Designing a minibinder for a bacterial SCO family protein

The surface that the binder covers consists of an exposed beta strand, the helix beside it and the loops nearby. The target is an SCO family protein from an Actinomycetes bacterium, possibly a single domain of it, and the binder has 89 residues. Nothing here is measured in a laboratory: the structures are predicted, and each outcome is a model's estimate of the interface.

Target sequence: MPDFSLRNYDGRLVRSSDLRGRVTVLTFLDSQCRESCPVIAWTVARVVESLTPTERRGVRAVAISTDPTEDTRVSVRRFLARNRALGKLQYLGGGQPERALRRVWKSFLVLSSLESGQDTLHSAPVRIYERSGTWVATLHAGADLTPANLAHDIRVVLEQG

Starting binder: MIKITKVEAEVKDGKVKKIELEVEVNGLKAKVIITALRDLSHEEFSMDGSPAIRISGLIKKIIVEVNGEKKGEVRSPDELVELLLKLAQ

Here is the predicted structure of the unmutated complex.
């Protein structure tokens, strides 16, 4: 997992080092996106909600903003509430300088896919990082991102580490 | 740049458990063998005028071969990119 330090929409600082020791479900979202982003947020939130208390303690779900200029505290809270994802998905980078976010996107090797930015056949990935920070799974909306597949992959990765 | 020249998928029980890629990196030709714990899928597309591939699945391992010889084994796509670039230097 690339190094980052970004603020959650509630102002709390979240660092990549804070995610070590947990399985991280990581994605890239825009609160104004009306197609794949709601599906991703909803699916991730439903799966987090379905985890047992023990499983949930070992998992973090994180979205990194792809439009920090348009992602405000208010727009992000509304987006998360609409998708029943409040308290289930952290949403980082809104309102922060775009240059800082571009360095983060580049480190995740997502800049070229995010530059298309449209809800197309190239929707943003949902990634799973194991407790060590190793990237071990990828799912895509409109393909294999389903509650069943995401829950399966999370549980397998939890058991491996 | 990593250029994908061939994609082969091994299907078992209607599911993709293994994808083999042939890639070219600065004149180096390599085979990339991806095995999965959950069904793989892939989509070829163009990114900034260059060929690209999107792979979904839960990765078990990724093996890189050059001239039929195993050159490394990694567990993640970013480690794969690093290994291919190193081998091509």
């Amino acid at each position: 997992m690339p190094d980052f330090s970004l603020r959650n929409y509630d102002g709390r600082l979240v660092r990549s080092s804070d995610l070590r020791g947990r399985v991280t479900v990581l994605t890239f979202l825009d609160s104004q996106c009306r197609e794949s982003c709601p599906v991703i947020a909803w699916t991730v939130a439903r799966v987090v909600e379905s985890l047992t208390p023990t499983e949930r303690r070992g998992v973090r779900a994180v979205a990194i903003s792809t439009d920090p200029t348009e992602d405000t505290r208010v727009s992000v809270r509304r987006f998360l509430a609409r998708n029943r994802a409040l308290g289930k998905l952290q949403y980082l980078g809104g309102g922060q300088p775009e240059r800082a976010l571009r360095r983060v996107w580049k480190s995740f090797l997502v800049l070229s896919s995010l530059e298309s930015g449209q809800d197309t056949l190239h929707s943003a990935p949902v990634r799973i990082y194991e407790r060590s920070g190793t990237w071990v799974a990828t799912l895509h909306a409109g393909a294999d991102l389903t509650p069943a597949n995401l829950a399966h992959d999370i549980r397998v990765v939890l058991e491996q580490g | 740049m990593i250029k994908i020249t061939k994609v082969e998928a091994e299907v078992k029980d209607g599911k993709v458990k293994k994808i083999e890629l042939e890639v070219e990196v600065n004149g180096l030709k390599a085979k990339v063998i991806i095995t999965a714990l959950r069904d793989l899928s892939h989509e070829e597309f163009s990114m900034d005028g260059s060929p690209a591939i999107r792979i979904s699945g839960l990765i078990k391992k990724i093996i890189v071969e050059v001239n039929g010889e195993k050159k490394g084994e990694v567990r993640s796509p970013d480690e794969l990119v690093e290994l291919l670039l190193k081998l091509a230097q």

In the starting model, the binder's Gly57 and Ile59 form backbone hydrogen bonds with the target's Thr138 and Val136, pairing the chains like strands in a sheet. Binder Ser56 hydrogen-bonds to target His140 and Asp144. Changes are always made in the binder, and each candidate is compared with the current lead, initially the starting design.

The first candidate carries R38L and F45W, and by the model it is much less likely to bind. The binder's Arg38, in a loop, forms salt bridges with the target's Asp144 and Asp153 and lies against Asn149 and His152. Leucine has no charge to offer this acidic patch, which may explain the result, since Phe45, on a binder strand, has no steady target contact to lose. The model cannot place the candidate reliably, so its new contacts are unknown.

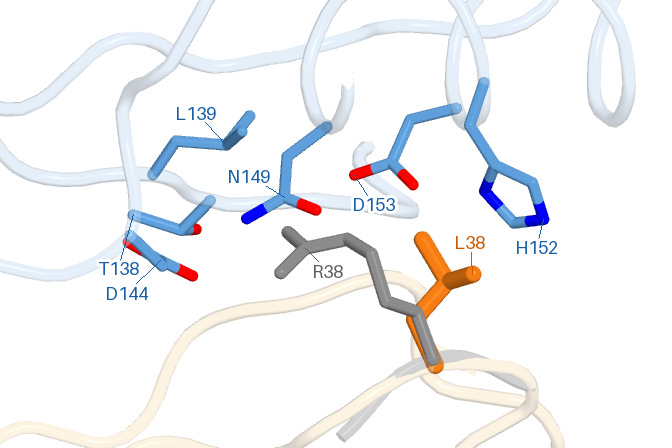
R38L overlaid on the earlier design's pose near target Asp144 and Asp153, with the old side chain gray, the new one orange and target residues blue. Each close-up shows one of several predicted models, with close polar atoms joined by dashes; only those that persist from model to model count as bonds in the text.

Pairing E43F with R75H gives a candidate that comes out behind in the prediction. The binder's strand residue Glu43 makes no lasting contact, but its loop residue Arg75 forms a salt bridge with the target's Glu130. Histidine is shorter and mostly neutral, so it probably cannot maintain that bridge, although the position of the binder is too uncertain to tell.

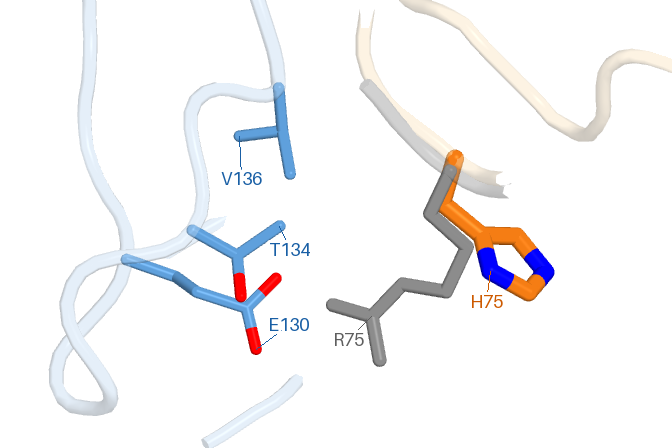
R75H superimposed on the earlier design's pose, with target Glu130, Thr134 and Val136.

With I55L and R75Q, the design is less likely to bind, by the model. Ile55, on the binder's pairing strand, only grazes the target's Thr138 and His140. Glutamine at position 75 can hydrogen-bond but carries no charge. No dependable complex emerges, and the loss of the bridge to Glu130 is a plausible cause shared with the preceding candidate.

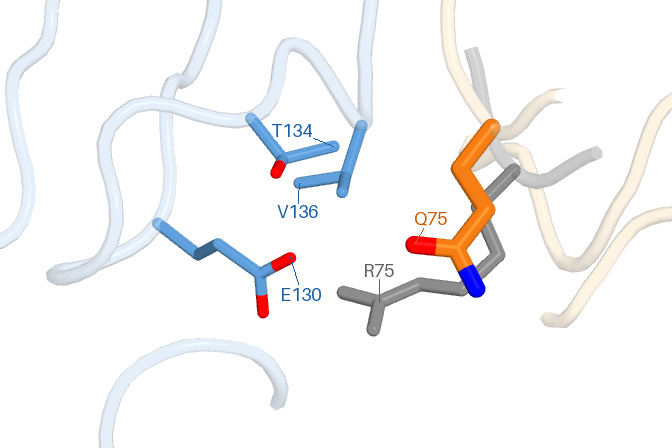
R75Q beside target Glu130, Thr134 and Val136.

The combination of L58Q and D78N falls far behind in the prediction. The binder's Leu58 sits between the target's strand and helix, against Val136, Ala137, Asp153 and Val156, while Asp78, in the binder's helix, brushes the target's Trp135. The new arrangement is unresolved, but a polar amide is likely to be a poor fit for the largely hydrophobic groove that leucine fills.

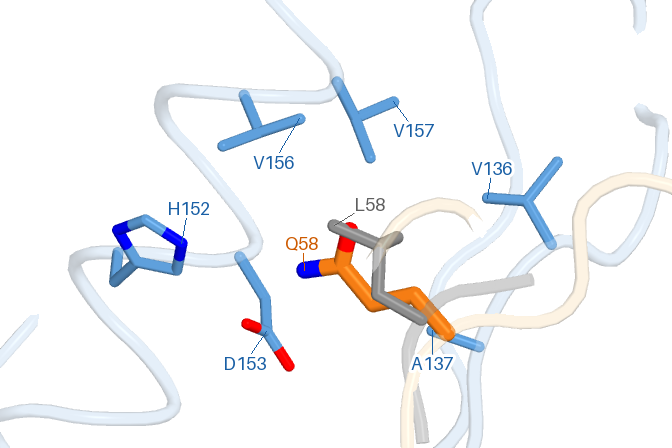
L58Q among target Val136, Ala137, Asp153 and Val156.

Next come F45L, G57N and P77V, which make binding much less likely in the model. Phe45 has no steady contact, Gly57 pairs with the target's Thr138, and Pro77, in the binder's helix, rests on the target's Trp135. Asparagine might disturb the strand pairing, or valine might reshape the start of the helix. Without a trustworthy structure, these explanations cannot be separated.

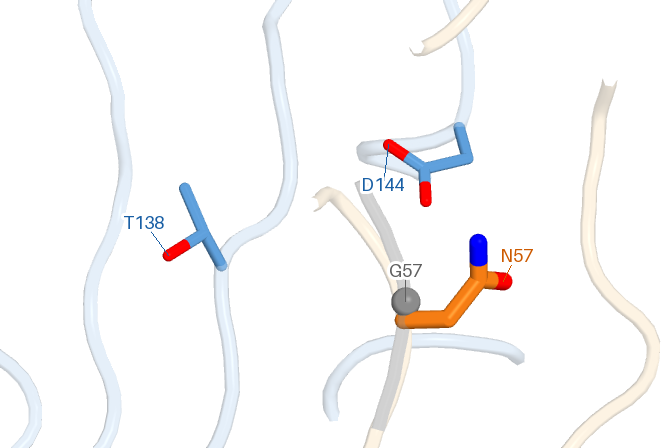
G57N near target Thr138 and Asp144.

A candidate with R38Q and I55V comes out far behind in the prediction. Valine trims a side chain that scarcely meets the target, whereas glutamine removes the charge facing Asp144 and Asp153. The model finds no convincing placement, which suggests that polarity alone may not be enough at position 38.

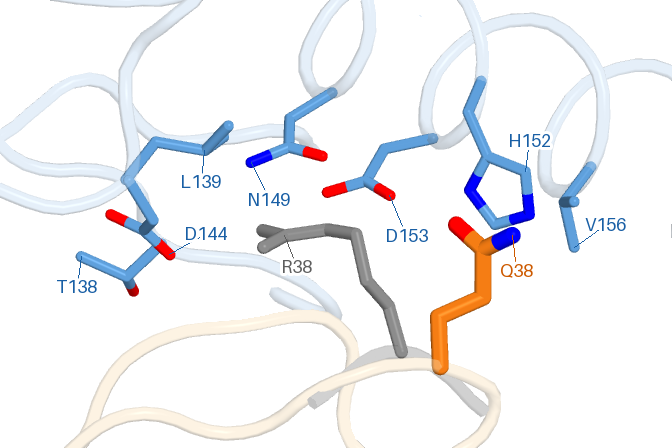
R38Q overlaid on the earlier design's pose, with target Asp144, His152 and Asp153.

When R38N is joined by I59D, the model rates binding as much less likely. Asparagine is both shorter than arginine and neutral. Aspartate puts a negative charge on the binder's loop residue 59, whose backbone bonds to the target's hydrophobic Val136. Either change could be harmful, and the predicted complex is too uncertain to say which.

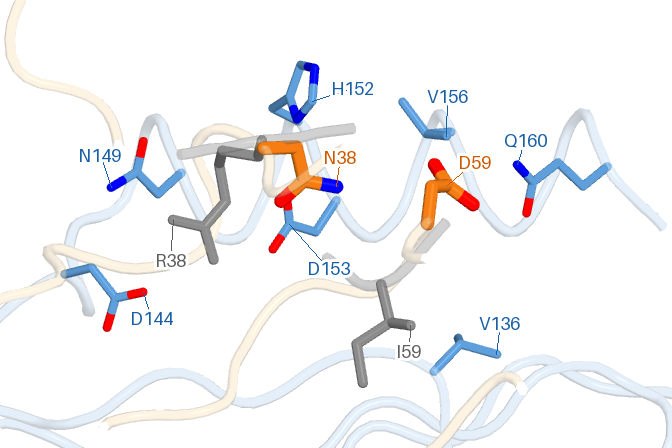
R38N and I59D laid onto the earlier design's pose, with target Val136, Asp144 and Asp153.

R38H, D48H and R54L together leave the design well behind, by a large margin in the prediction. Histidine lacks the reach and dependable charge of Arg38. Leucine replaces Arg54, a binder strand residue lying against the target's His140, while the loop residue Asp48 has no steady partner. No reliable structure results, though weaker pairing with the target's aspartates is again a reasonable inference.

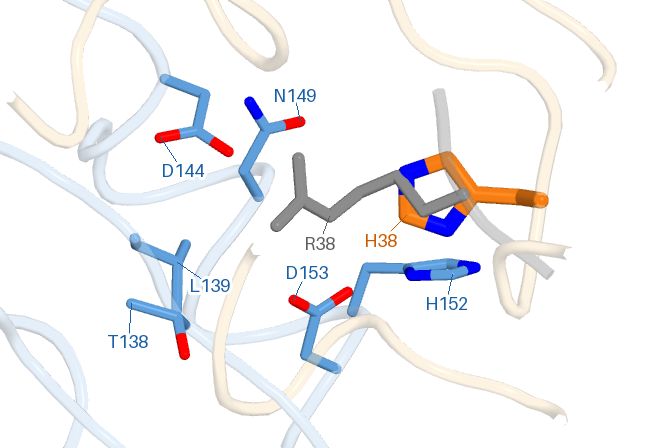
R38H placed on the earlier design's pose near target Asp144, Asn149 and Asp153.

The candidate bearing S76Q and D78L is less likely to bind, according to the model. Ser76, in the loop before the binder's helix, rests against the target's Trp135, which Asp78 touches lightly. Serine and aspartate often stabilize the beginning of a helix, so larger replacements may unsettle this corner. The model leaves the new contacts undetermined.

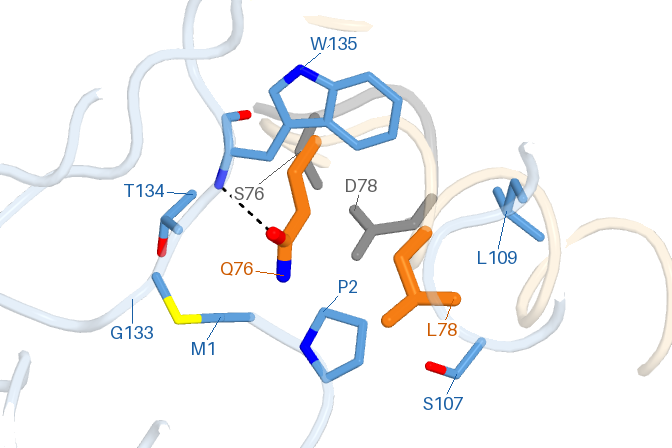
S76Q and D78L near target Gly133, Thr134 and Trp135.

Combining M47T with S76G puts the candidate ahead in the prediction. On a binder strand, Thr47 grazes the target's Gly117 and Asp119, where methionine has no steady contact. Gly76 only skims Thr134 and Trp135, but its neighbor Arg75 now lies against the target's Thr134 and Val136 and hydrogen-bonds to Gln160. Glycine's flexibility may let the loop settle closer, although neither change is tested alone. Both are kept, and this candidate becomes the current lead.

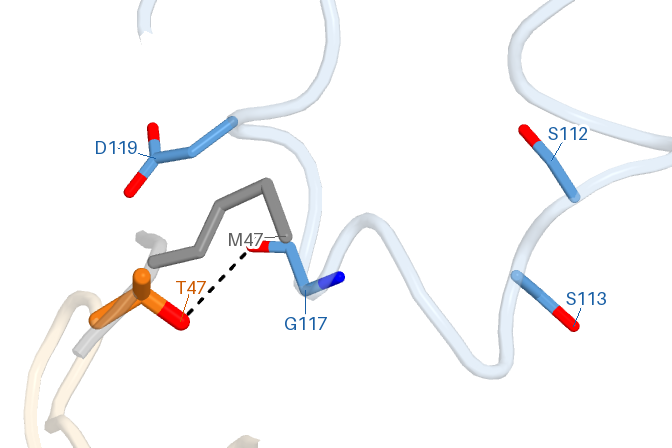
M47T beside target Ser112, Ser113, Gly117 and Asp119.

Adding I2V, S50K and P77W makes the design much more likely to bind, by the model. Like proline, Trp77 rests on the target's Trp135, but it also reaches Leu111 and Leu114 and forms a backbone hydrogen bond with Trp135. Tryptophan offers a broad hydrophobic face and a backbone NH, which proline lacks. Val2, in a binder loop, gains a backbone hydrogen bond to the target's Ser113, while strand position 50 still has no steady contact.

Elsewhere, the binder's Arg54 and Asp78 hydrogen-bond to the target backbone at Ser123 and Trp135, respectively, and Glu79 bonds to Thr134, though Asp78 loses contact with Leu111. Trp77 is an appealing explanation, but the gain belongs to the whole set, which passes into the current lead.

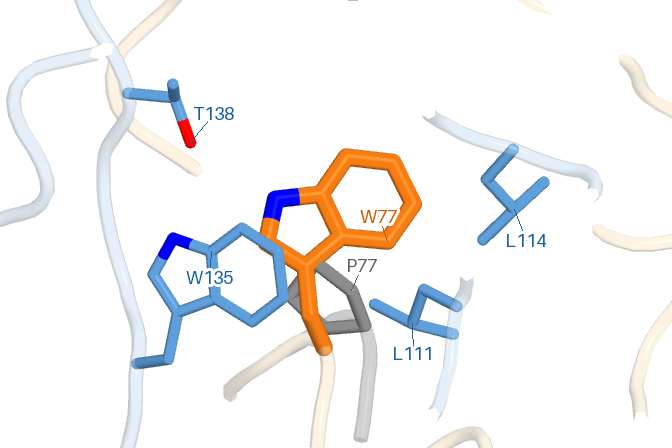
P77W with target Leu111, Leu114, Trp135 and Thr138.

G57T and E79Q bring the next candidate out ahead in the prediction. Thr57 preserves the backbone bond to the target's Thr138, so this position need not be glycine. Gln79, in the binder's helix, stays against Thr134 but loses its hydrogen bond. Binder Arg54 also loses its bond to Ser123, and binder Val81 its contact with Val110. The contacts do not explain the gain, though threonine's preference for beta strands may help. Both changes join the current lead.

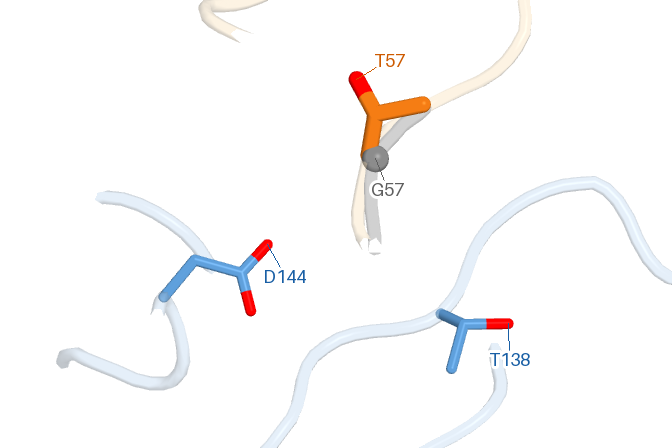
G57T beside target Thr138 and Asp144.

With I55L and L58A, binding becomes much less likely in the model. Leu55 remains marginal, grazing the target's Leu114, Thr138 and His140. Ala58 keeps contact with Asp153 but no longer reaches Val136, Ala137 or Val156. The binder's Leu37 now meets Val156, and its Ser56 bonds to the backbone of His140, yet these additions apparently cannot make up for an underfilled groove.

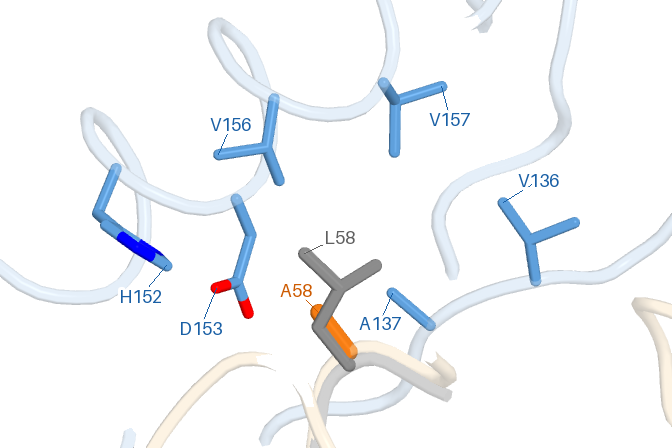
L58A among target Val136, Ala137, Asp153 and Val156.

A candidate combining R38K, F45P and T47V trails far behind in the prediction. Lys38 keeps the salt bridge to the target's Asp153 but loses the one to Asp144, along with arginine's contacts with Leu139, Asn149 and His152. The binder shifts, and its Leu58 leaves Ala137. Lysine's compact charged tip seems less able to span the aspartates than arginine's broad guanidinium group. Positions 45 and 47 have no steady contact before or after, but proline could also distort their strand.

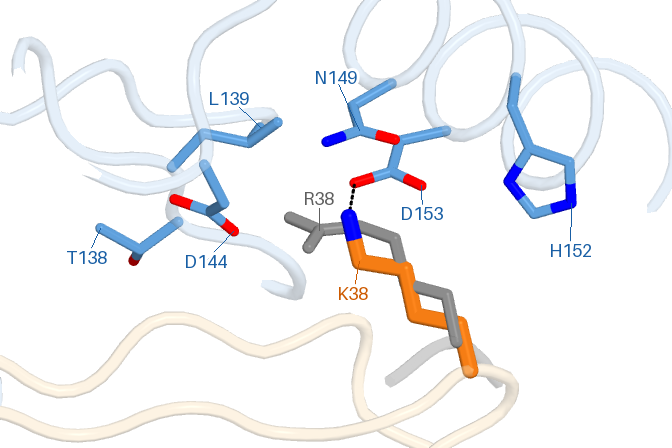
R38K with target Leu139, Asp144, Asn149, His152 and Asp153.

L58K, G76S and D78E yield a design that the model finds much less likely to bind. Lysine brings a charge into the hydrophobic groove, serine restores the original, less flexible loop residue, and glutamate lengthens a side chain that bonds to the backbone of the target's Trp135. All may contribute, and the model cannot settle on a complex.

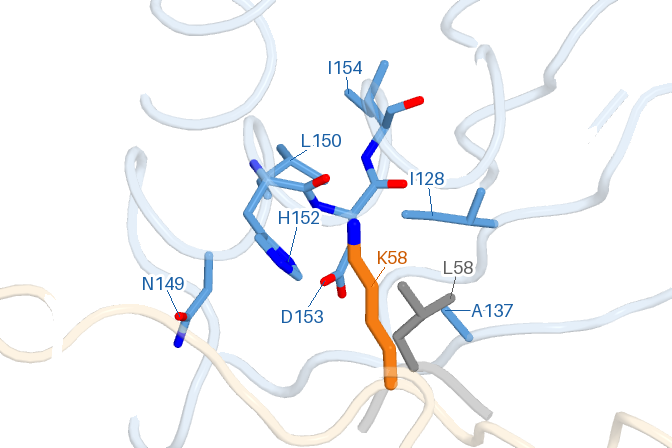
L58K overlaid on the earlier design's pose, with target Ala137, His152 and Asp153.

The best design overall is therefore the lead obtained with G57T and E79Q, which also carries I2V, M47T, S50K, S76G and P77W. Its interface is predicted with confidence, and by the model it is far more likely to bind than the starting design.

Final binder: MVKITKVEAEVKDGKVKKIELEVEVNGLKAKVIITALRDLSHEEFSTDGKPAIRISTLIKKIIVEVNGEKKGEVRGWDQLVELLLKLAQ

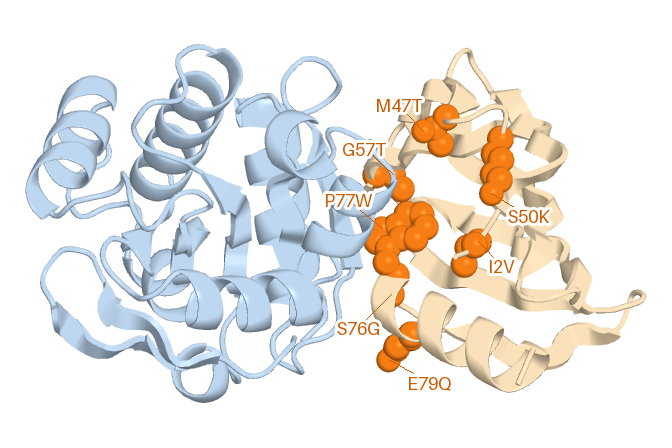
The final complex, with the target pale blue, the binder pale orange and side chains that differ from the start shown as orange spheres.

For this target, the predictions favor a binder that pairs its backbone with Val136 and Thr138, through positions 59 and 57, with threonine suitable at 57. They favor arginine at 38, spanning the target's Asp144 and Asp153, and leucine at 58, filling the groove lined by Val136, Ala137 and Val156. Around the target's Trp135, the preferred combination is a flexible Gly76, an aromatic Trp77 and a short, hydrogen-bonding Asp78. The binder's Arg75 and Arg54 supply salt bridges to Glu130 and Asp119, and its Ser56 bonds to His140 and Asp144.

The predictions argue against replacing Arg38, even with lysine, against small, polar or charged side chains at 58, and against removing the charge at 75. Because every candidate combines changes, these preferences are inferences, best supported at positions 38 and 58, where varied replacements consistently accompany large predicted losses.